Design review of a nanobody against a Dyadobacter MORN repeat variant

The target was a MORN repeat variant from Dyadobacter, possibly a single domain of the protein. Its site combined strands, loops and short helical stretches, with aromatic and aliphatic side chains lying among charged ones.

Target sequence: MKRYHLVFIFLLSLAENAFGQSAALFFQSADIGNARTDSSIRDVWPQKFGKYMRIKYTNGDKTKILKDSVWGFRSRKGRLYRMYKGEPYQFVVKDGYIKYYYDTFALTEPTIIPVTEARYSATLDSPIVFSKKKARRK

Starting nanobody (VHH) sequence: QVQLQESGGGLVQAGGSLRLSCAASGSLSPHGIMGWYRQAPGKQREFVAISHLGLTRYAGSVKGRFTISRDNAKNTVYLQMNSLEPEDTAVYYCNVFNGDDEYWGQGTQVTVSA

Co-folded model of the target and the binder:
Amino acid sequence: MKRYHLVFIFLLSLAENAFGQSAALFFQSADIGNARTDSSIRDVWPQKFGKYMRIKYTNGDKTKILKDSVWGFRSRKGRLYRMYKGEPYQFVVKDGYIKYYYDTFALTEPTIIPVTEARYSATLDSPIVFSKKKARRK
Amino acid sequence: QVQLQESGGGLVQAGGSLRLSCAASGSLSPHGIMGWYRQAPGKQREFVAISHLGLTRYAGSVKGRFTISRDNAKNTVYLQMNSLEPEDTAVYYCNVFNGDDEYWGQGTQVTVSA
């Protein structure tokens, strides 16, 4: 057991460094569940004003990418965001719909964001709407 | 500090194939992001494909027909374009993000005749 698990855990640890337990970019919604999410990304965030996402890597490197190139991201704090019409929407998966919290001034990711207006979608790839009823779709 | 050299465009009949290449010279980080955009006459430049750290994404209109690949030893990105349609006619631009810098190639014309 212990010798097998130690070797197995070591090999998994090398592969799991790519699991994206850190921040991640999502080019499509299916990437959220990808065990091979790139573990070299330390932080990802959109510009407050402008067309770019910013990326900081664990080795100190930086780069940027167009907002239109990504579906969404996971922040350094582990929060999930969908990029929709150029804006980051933090989201949670609910039974039968997705709930979004929108606050453009929260791009620095405070611990608690007072959200005055929630939004919804039926799926991670469907339009975001103001009505939970319209989003639930049966 | 990065120069981009695109090649591989041309005229092809519908259903045909082309392979675009874009070689990046100069200092490119292993985290550099390479991709392809295109612009048809009278339209806005649109996303085609992107490659970052082994992850790829395609525009819906080209998915299944185009394949992006990357040779890190040569700092070169490729776009294999199969089953070309007249609506793929555009100038194709190579794009690289490296640090705070954004680089674009001069563009290469792809023309797909009916």
């Amino acid at each position: 057991m212990k010798r097998y698990h130690l070797v197995f855990i070591f090999l998994l640890s090398l592969a799991e460094n790519a699991f994206g337990q850190s921040a991640a970019l999502f080019f499509q919604s299916a990437d959220i569940g990808n065990a091979r999410t790139d573990s070299s990304i330390r932080d990802v965030w959109p510009q407050k004003f402008g067309k770019y996402m910013r990326i900081k890597y664990t080795n100190g490197d930086k780069t940027k990418i167009l907002k239109d190139s990504v579906w969404g991201f996971r922040s350094r704090k582990g929060r999930l965001y969908r990029m929709y019409k150029g804006e980051p929407y933090q989201f949670v998966v609910k039974d039968g719909y997705i709930k979004y919290y929108y606050d453009t001034f929260a791009l620095t990711e405070p611990t608690i964001i007072p959200v005055t207006e929630a939004r919804y979608s039926a799926t991670l790839d469907s339009p975001i709407v103001f009505s939970k009823k319209k989003a639930r779709r049966k | 500090q990065v120069q981009l050299q695109e090649s591989g465009g041309g005229l092809v009949q519908a259903g045909g194939s082309l392979r675009l290449s874009c070689a990046a010279s100069g200092s490119l980080s292993p985290h550099g992001i390479m991709g392809w955009y295109r612009q048809a006459p009278g339209k806005q430049r649109e996303f085609v494909a992107i490659s970052h750290l082994g992850l790829t994404r395609y525009a819906g209109s080209v998915k299944g027909r185009f394949t992006i690949s990357r040779d890190n030893a040569k700092n070169t990105v490729y776009l294999q374009m199969n089953s070309l349609e007249p609506e793929d006619t555009a100038v194709y631009y190579c794009n690289v993000f490296n640090g705070d810098d954004e680089y674009w190639g001069q563009g290469t014309q792809v023309t797909v005749s009916a």

All structures and effects described here came from computation, and none was measured in an experiment. Residues are numbered sequentially along each chain, not by an antibody scheme. Every substitution was in the binder, and each variant was compared with its parent, the best design up to then.

1. With p.His31Gln and p.Asp100Ala, computed binding went down sharply. In CDR1, His31 had packed against target Tyr57 and Asp61 and hydrogen-bonded to the latter, while Asp100 in CDR3 had formed a salt bridge with target Arg54. Alanine cannot pair with that charge, a plausible cost, but no reliable pose emerged to show which substitution mattered.

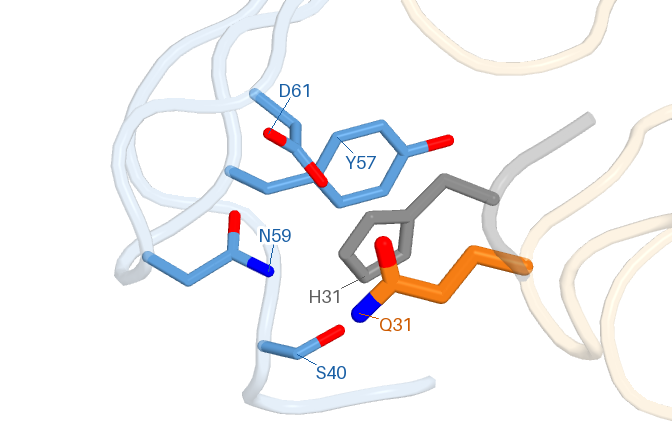
Close-up of p.His31Gln near target Tyr57, Asn59 and Asp61, with the old side chain gray, the new one orange and target residues blue. In every panel, a dashed line is a polar contact in that particular model; a bond that most other predictions lack is treated as absent in the text.

2. The variant carrying p.Leu53Asn and p.Gly99Asn was predicted to bind worse. Leu53 in CDR2 had rested against target Asp38, and Gly99 in CDR3 had made backbone hydrogen bonds with the main chain of target Lys62 and Lys64. Asparagine may have disturbed that pairing, though the variant could not be placed with confidence.

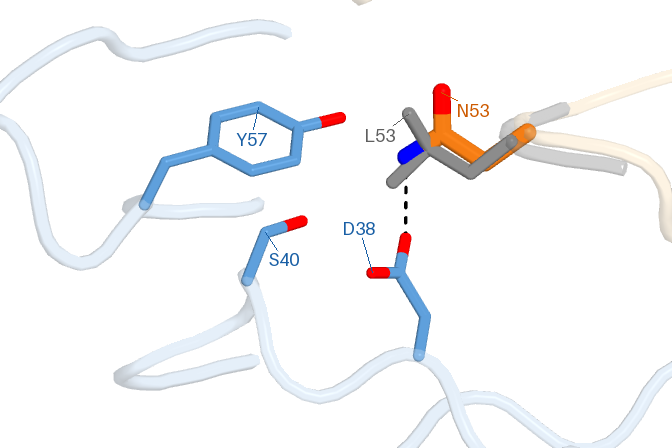
Position of p.Leu53Asn beside target Asp38, Ser40 and Tyr57.

3. Together, p.His31Asn and p.Leu55Met were expected to help, and this variant became the parent. Asn31 kept the hydrogen bond to target Asp61 and the packing on target Tyr57, while Met55 in CDR2 covered target Phe27 as leucine had. Binder Arg57 gained contact with target Trp71 but lost its bond to the target Asp68 backbone, and binder Leu53 eased off target Asp38. These exchanges did not clearly explain the gain.

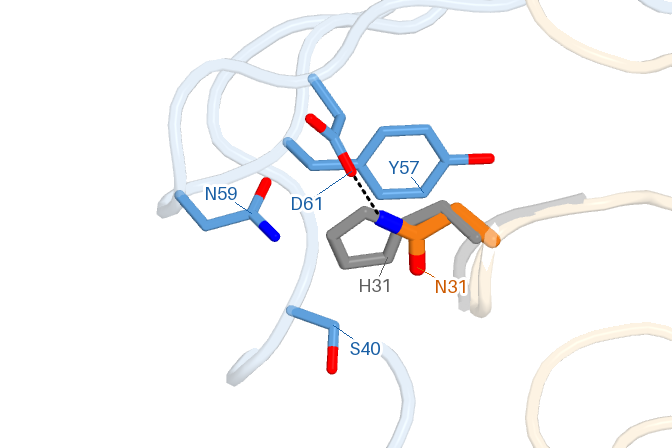
View of p.His31Asn with target Ser40, Tyr57, Asn59 and Asp61.

4. Combining p.Met55Arg and p.Phe97Ile gave what was expected to be a much weaker binder, with no dependable pose. Met55 had lain on target Phe27, and Phe97 in CDR3 had spanned target Tyr52, Lys64, Ile65 and Leu66. Isoleucine offers less surface than an aromatic ring, but its effect could not be separated from that of the new charge.

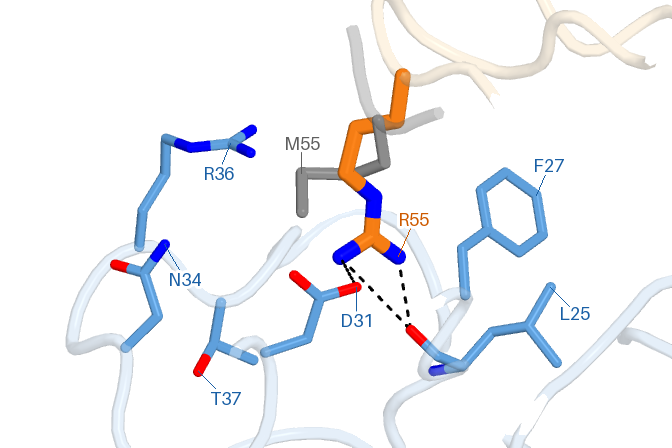
Close-up of p.Met55Arg near target Leu25, Phe27, Asp31 and Thr37.

5. Computed binding went up with p.Asn31Lys, p.Met55Arg and p.Arg57Gly, and all were carried forward as the new parent. Lys31 stayed on target Tyr57 and turned the hydrogen bond with target Asp61 into a salt bridge. Arg55 still packed on target Phe27, adding a salt bridge to target Asp31 and hydrogen bonds to target Thr37 and the Leu25 backbone. Gly57 in CDR2 gave up arginine's bonds to the backbone of target Phe27 and Ser69, while binder Thr56 gained a backbone bond to target Gln28 and framework Phe47 met target Asp68. The new charge pairs probably contributed, although no substitution was isolated.

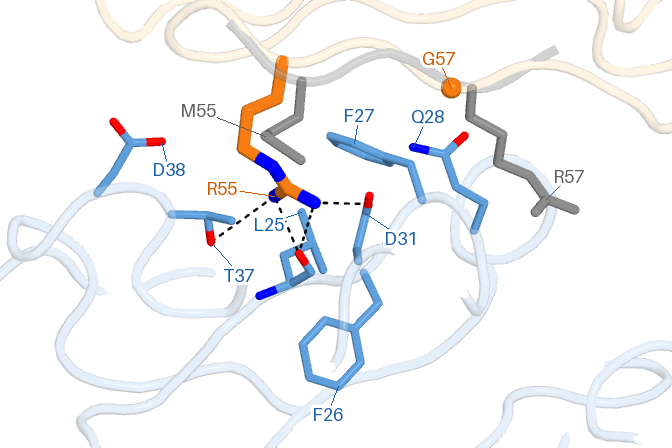
View of p.Met55Arg and p.Arg57Gly with target Leu25, Phe27, Gln28, Asp31 and Thr37.

6. By the model, p.Ile50Phe with p.Phe97Ser made the nanobody far less likely to bind. Ile50 in CDR2 had fitted against target Phe27, Ile65 and Ser69, where a ring might be crowded. Serine could hardly cover the largely hydrophobic patch beneath binder Phe97. Without a credible pose, both explanations remained inferences.

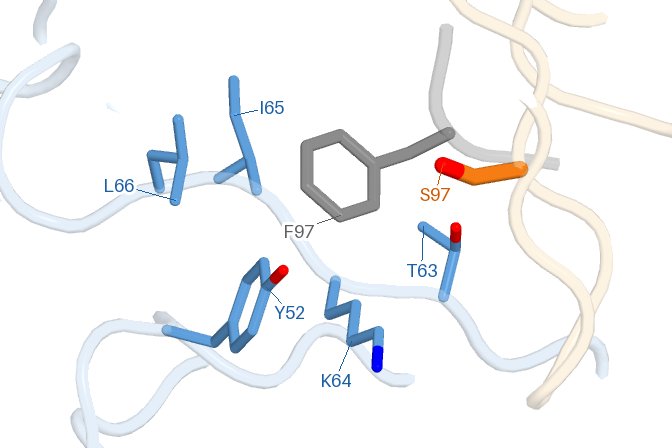
Position of p.Phe97Ser beside target Tyr52, Lys64, Ile65 and Leu66.

7. The combination of p.Arg55Leu, p.Phe97Ile and p.Asp100Glu left predicted binding about level, so the parent stayed. Leu55 packed on target Phe27 and Arg36 without arginine's polar bonds. Ile97 retained only target Lys64, Glu100 lost the salt bridge to target Arg54, and binder Gly99 lost its bond to target Lys64. The contacts did not explain why these losses cost so little. Since Ile97 was tolerated here and Arg55 in variant 5, neither was invariably harmful, despite variant 4.

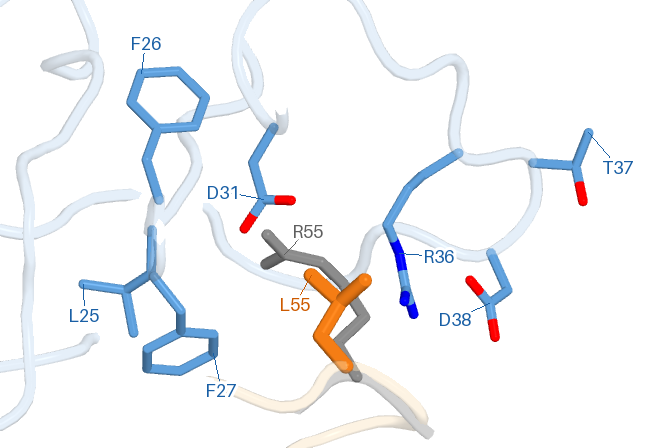
Close-up of p.Arg55Leu near target Phe27, Asp31, Arg36 and Thr37.

8. Introducing p.His52Arg, p.Thr56Val and p.Glu102Arg was expected to hurt badly, and no trustworthy pose was found. His52 in CDR2 had packed on target Phe27 and Tyr57, hydrogen-bonding to the tyrosine, and Glu102 in CDR3 had bonded to target Tyr52. Long, positive arginines may have suited neither spot. Thr56 had reached target Gln28 through its backbone, which valine could in principle also do.

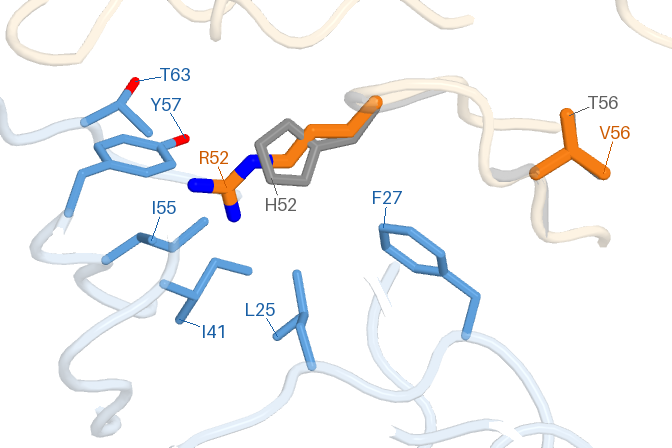
The variant laid onto the parent's pose, showing p.His52Arg and p.Thr56Val near target Leu25, Phe27, Ile55 and Tyr57.

9. With p.Ile33Phe and p.Leu53Ser, computed binding was essentially unchanged, and neither was kept. Ile33 in CDR1 had touched target Thr63 and Ile65, whereas the larger ring reached target Leu25, Phe27, Ile55 and Ile65. However, binder Ile50 lost target Ile65 and binder His52 lost target Tyr57, so the ring may merely have displaced its neighbours. Ser53, like leucine, only grazed the target.

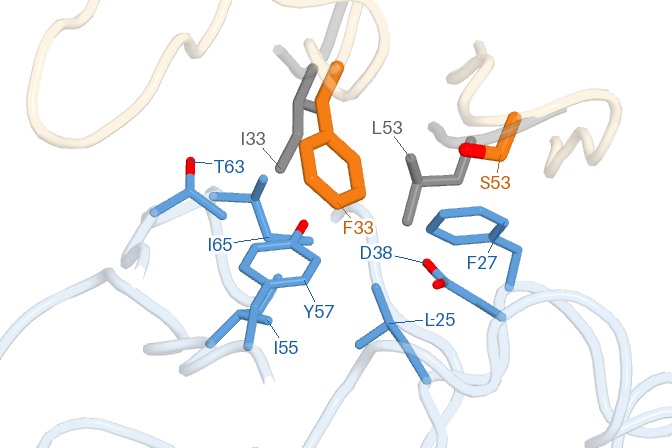
View of p.Ile33Phe and p.Leu53Ser with target Phe27, Asp38, Ile55 and Ile65.

10. The variant with p.Leu53Tyr, p.Gly57Trp and p.Gly99Ser was predicted to bind far worse, and its placement was uncertain. Leu53 had only skimmed target Asp38, Ser40 and Tyr57, and Gly57 had lain lightly by target Phe27 and Gln28, so large rings may have been hard to accommodate. Gly99 had bonded through its backbone to target Thr63 and Lys64, but serine's effect there was unknown.

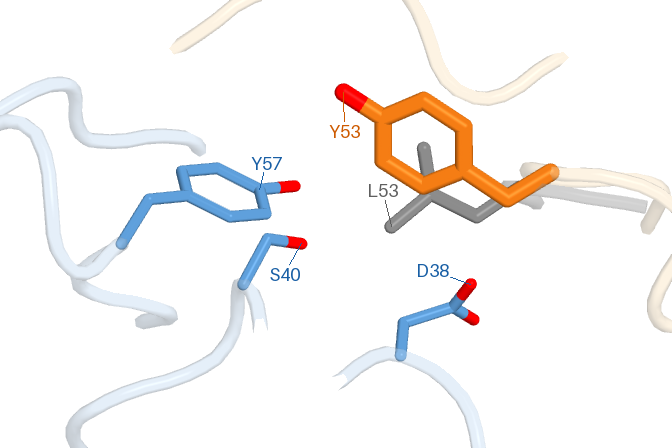
The variant laid onto the parent's pose, showing p.Leu53Tyr near target Asp38, Ser40 and Tyr57.

11. A steep fall in computed binding followed p.Lys31Met, p.Gly57Thr and p.Asp100Glu. Met31 packed on target Tyr57 and bonded to it through the backbone, but had no charge for target Asp61. Thr57 settled on target Phe27, while binder His52 and Arg55 lost that ring and binder Phe47 lost target Asp68. Glu100 preserved the salt bridge to target Arg54, which made the other substitutions the likelier causes.

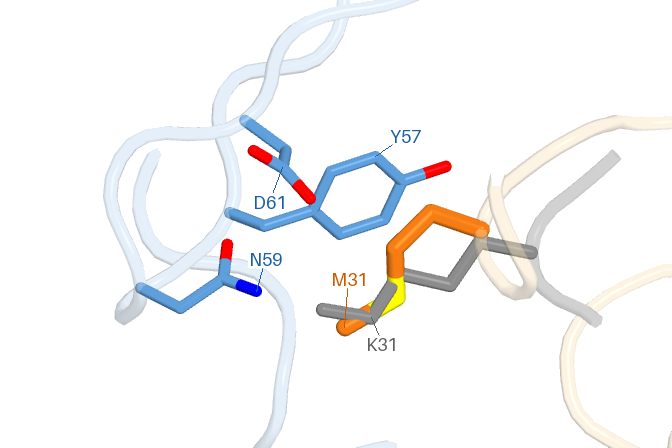
Close-up of p.Lys31Met near target Tyr57, Asn59 and Asp61.

12. The nanobody bearing p.Ile33Gln, p.Leu53Met and p.Phe97Leu was expected to be a far weaker binder. Polar Gln33 kept target Ile65 but lost Thr63, Leu97 kept target Tyr52 and Ile65 but lost Lys64 and Leu66, and Met53 remained peripheral. Binder His52 also stopped packing on target Tyr57, and binder Gly99 lost its bond to target Lys64. Thinner packing at several points together may have been responsible.

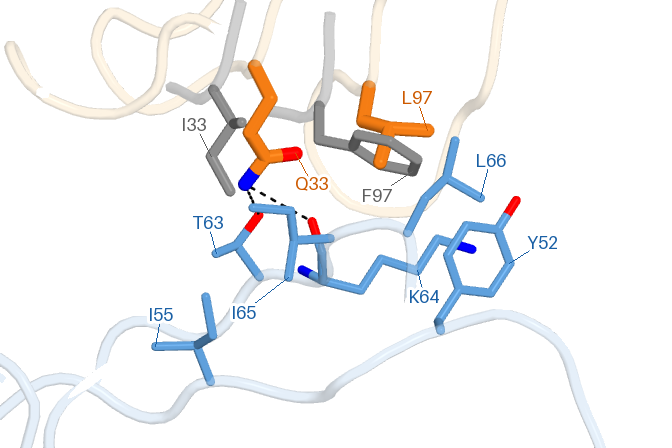
View of p.Phe97Leu and p.Ile33Gln with target Tyr52, Thr63, Lys64, Ile65 and Leu66.

13. The pair p.Arg55Lys and p.Gly99Tyr made little difference to predicted binding and was not adopted. Lys55 held target Phe27 and the Leu25 backbone, forming its salt bridge with target Asp38 instead of Asp31. Tyr99 kept the backbone bond to target Thr63, lost that to Lys64 and packed on target Asp61. Target Gln28 exchanged binder Thr56 for binder Lys63 as its partner. Gains seemed to offset losses, and glycine was evidently not essential at binder position 99.

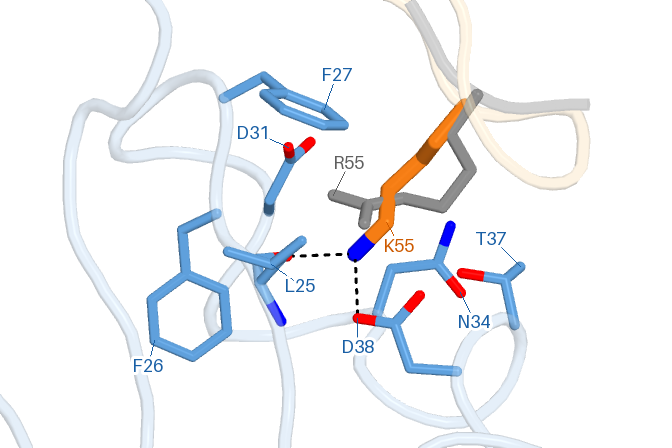
Close-up of p.Arg55Lys near target Leu25, Phe27, Asp31 and Asp38.

14. With p.His52Arg and p.Phe97Tyr, binding became much less likely by the model, and no convincing pose remained. As in variant 8, arginine replaced a compact ring that had fitted against target Phe27 and Tyr57, suggesting a poor match. Tyrosine's hydroxyl might also have been unwelcome near target Ile65 and Leu66.

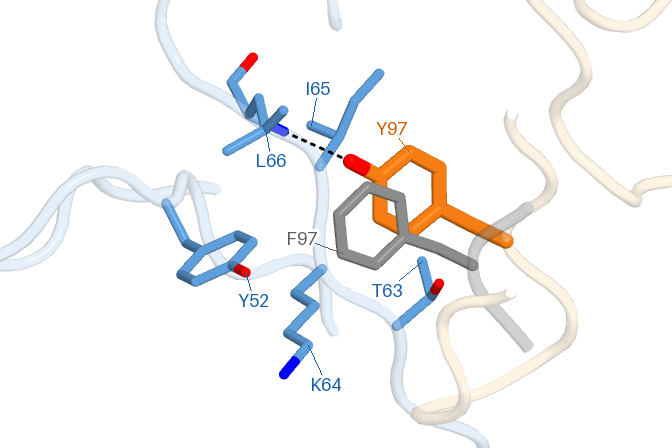
Position of p.Phe97Tyr beside target Tyr52, Lys64, Ile65 and Leu66.

15. Computed binding dropped heavily with p.Gly99Gln, p.Asp100Glu and p.Glu102Ile, all in CDR3. Glu100 still paired with target Arg54, but both it and Gln99 lost their backbone bonds to the target strand. Ile102 could not reproduce glutamate's hydrogen bond to target Tyr52 and scarcely reached it. The salt bridge was apparently not enough once the surrounding bonds had gone.

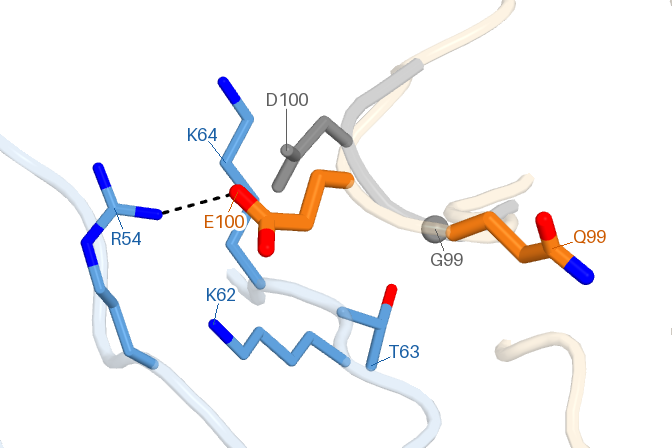
View of p.Asp100Glu and p.Gly99Gln with target Arg54, Lys62, Thr63 and Lys64.

16. Pairing p.Ile50Thr with p.Leu53Trp was predicted to weaken binding greatly. The smaller, polar Thr50 kept target Phe27 and Ser69 but lost Ile65. Trp53 packed on target Asp38 and Ser40 more closely than leucine had, and binder Lys63 bonded to target Gln28. Either the lost hydrophobic contact or a bulky ring against polar residues could have been costly.

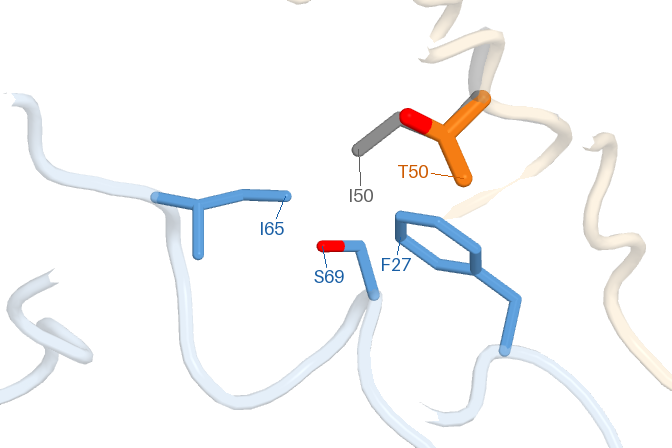
Close-up of p.Ile50Thr near target Phe27, Ile65 and Ser69.

The best design overall was variant 5, which differed from the start by p.His31Lys, p.Leu55Arg and p.Arg57Gly. It was predicted to bind far better than the starting nanobody, with a confidently modelled interface.

Final sequence: QVQLQESGGGLVQAGGSLRLSCAASGSLSPKGIMGWYRQAPGKQREFVAISHLGRTGYAGSVKGRFTISRDNAKNTVYLQMNSLEPEDTAVYYCNVFNGDDEYWGQGTQVTVSA

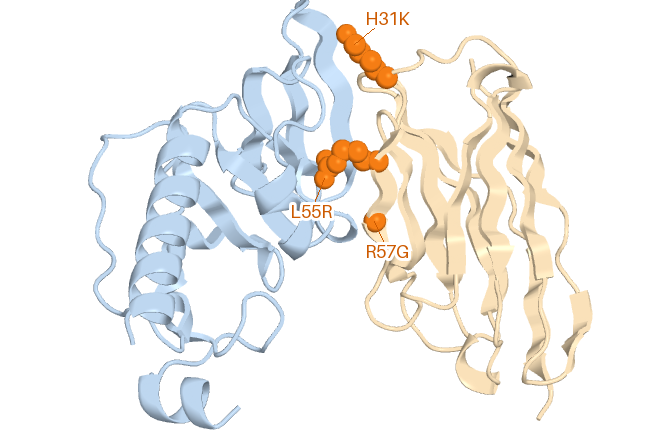
The whole final complex, with the target pale blue, the binder pale orange and side chains that differ from the start as orange spheres.

The predictions favored a hydrophobic centre ringed by polar partners, though no position was tested alone. Binder Ile33, Ile50, His52 and Phe97 covered target Phe27, Tyr57, Ile65 and Leu66, with framework Tyr37, Phe47 and Trp104 alongside. Binder position 31 did best with a hydrogen-bond donor for target Asp61, lysine in the final design. Position 55 suited a side chain that packed on target Phe27, with arginine also reaching target Asp31, although lysine and leucine appeared in comparable variants. Glycine was favored next to it at position 57. In CDR3, the preferred arrangement had backbone bonds from positions 99 and 100 to the target strand, an acid at 100 facing target Arg54, and Glu102 bonding to target Tyr52.

The predictions argued against arginine at binder position 52, polar residues at 33 or 97, replacing Ile50 or Glu102, and large rings at 53 or 57. Added contact brought no predicted benefit when it came at the expense of the central packing.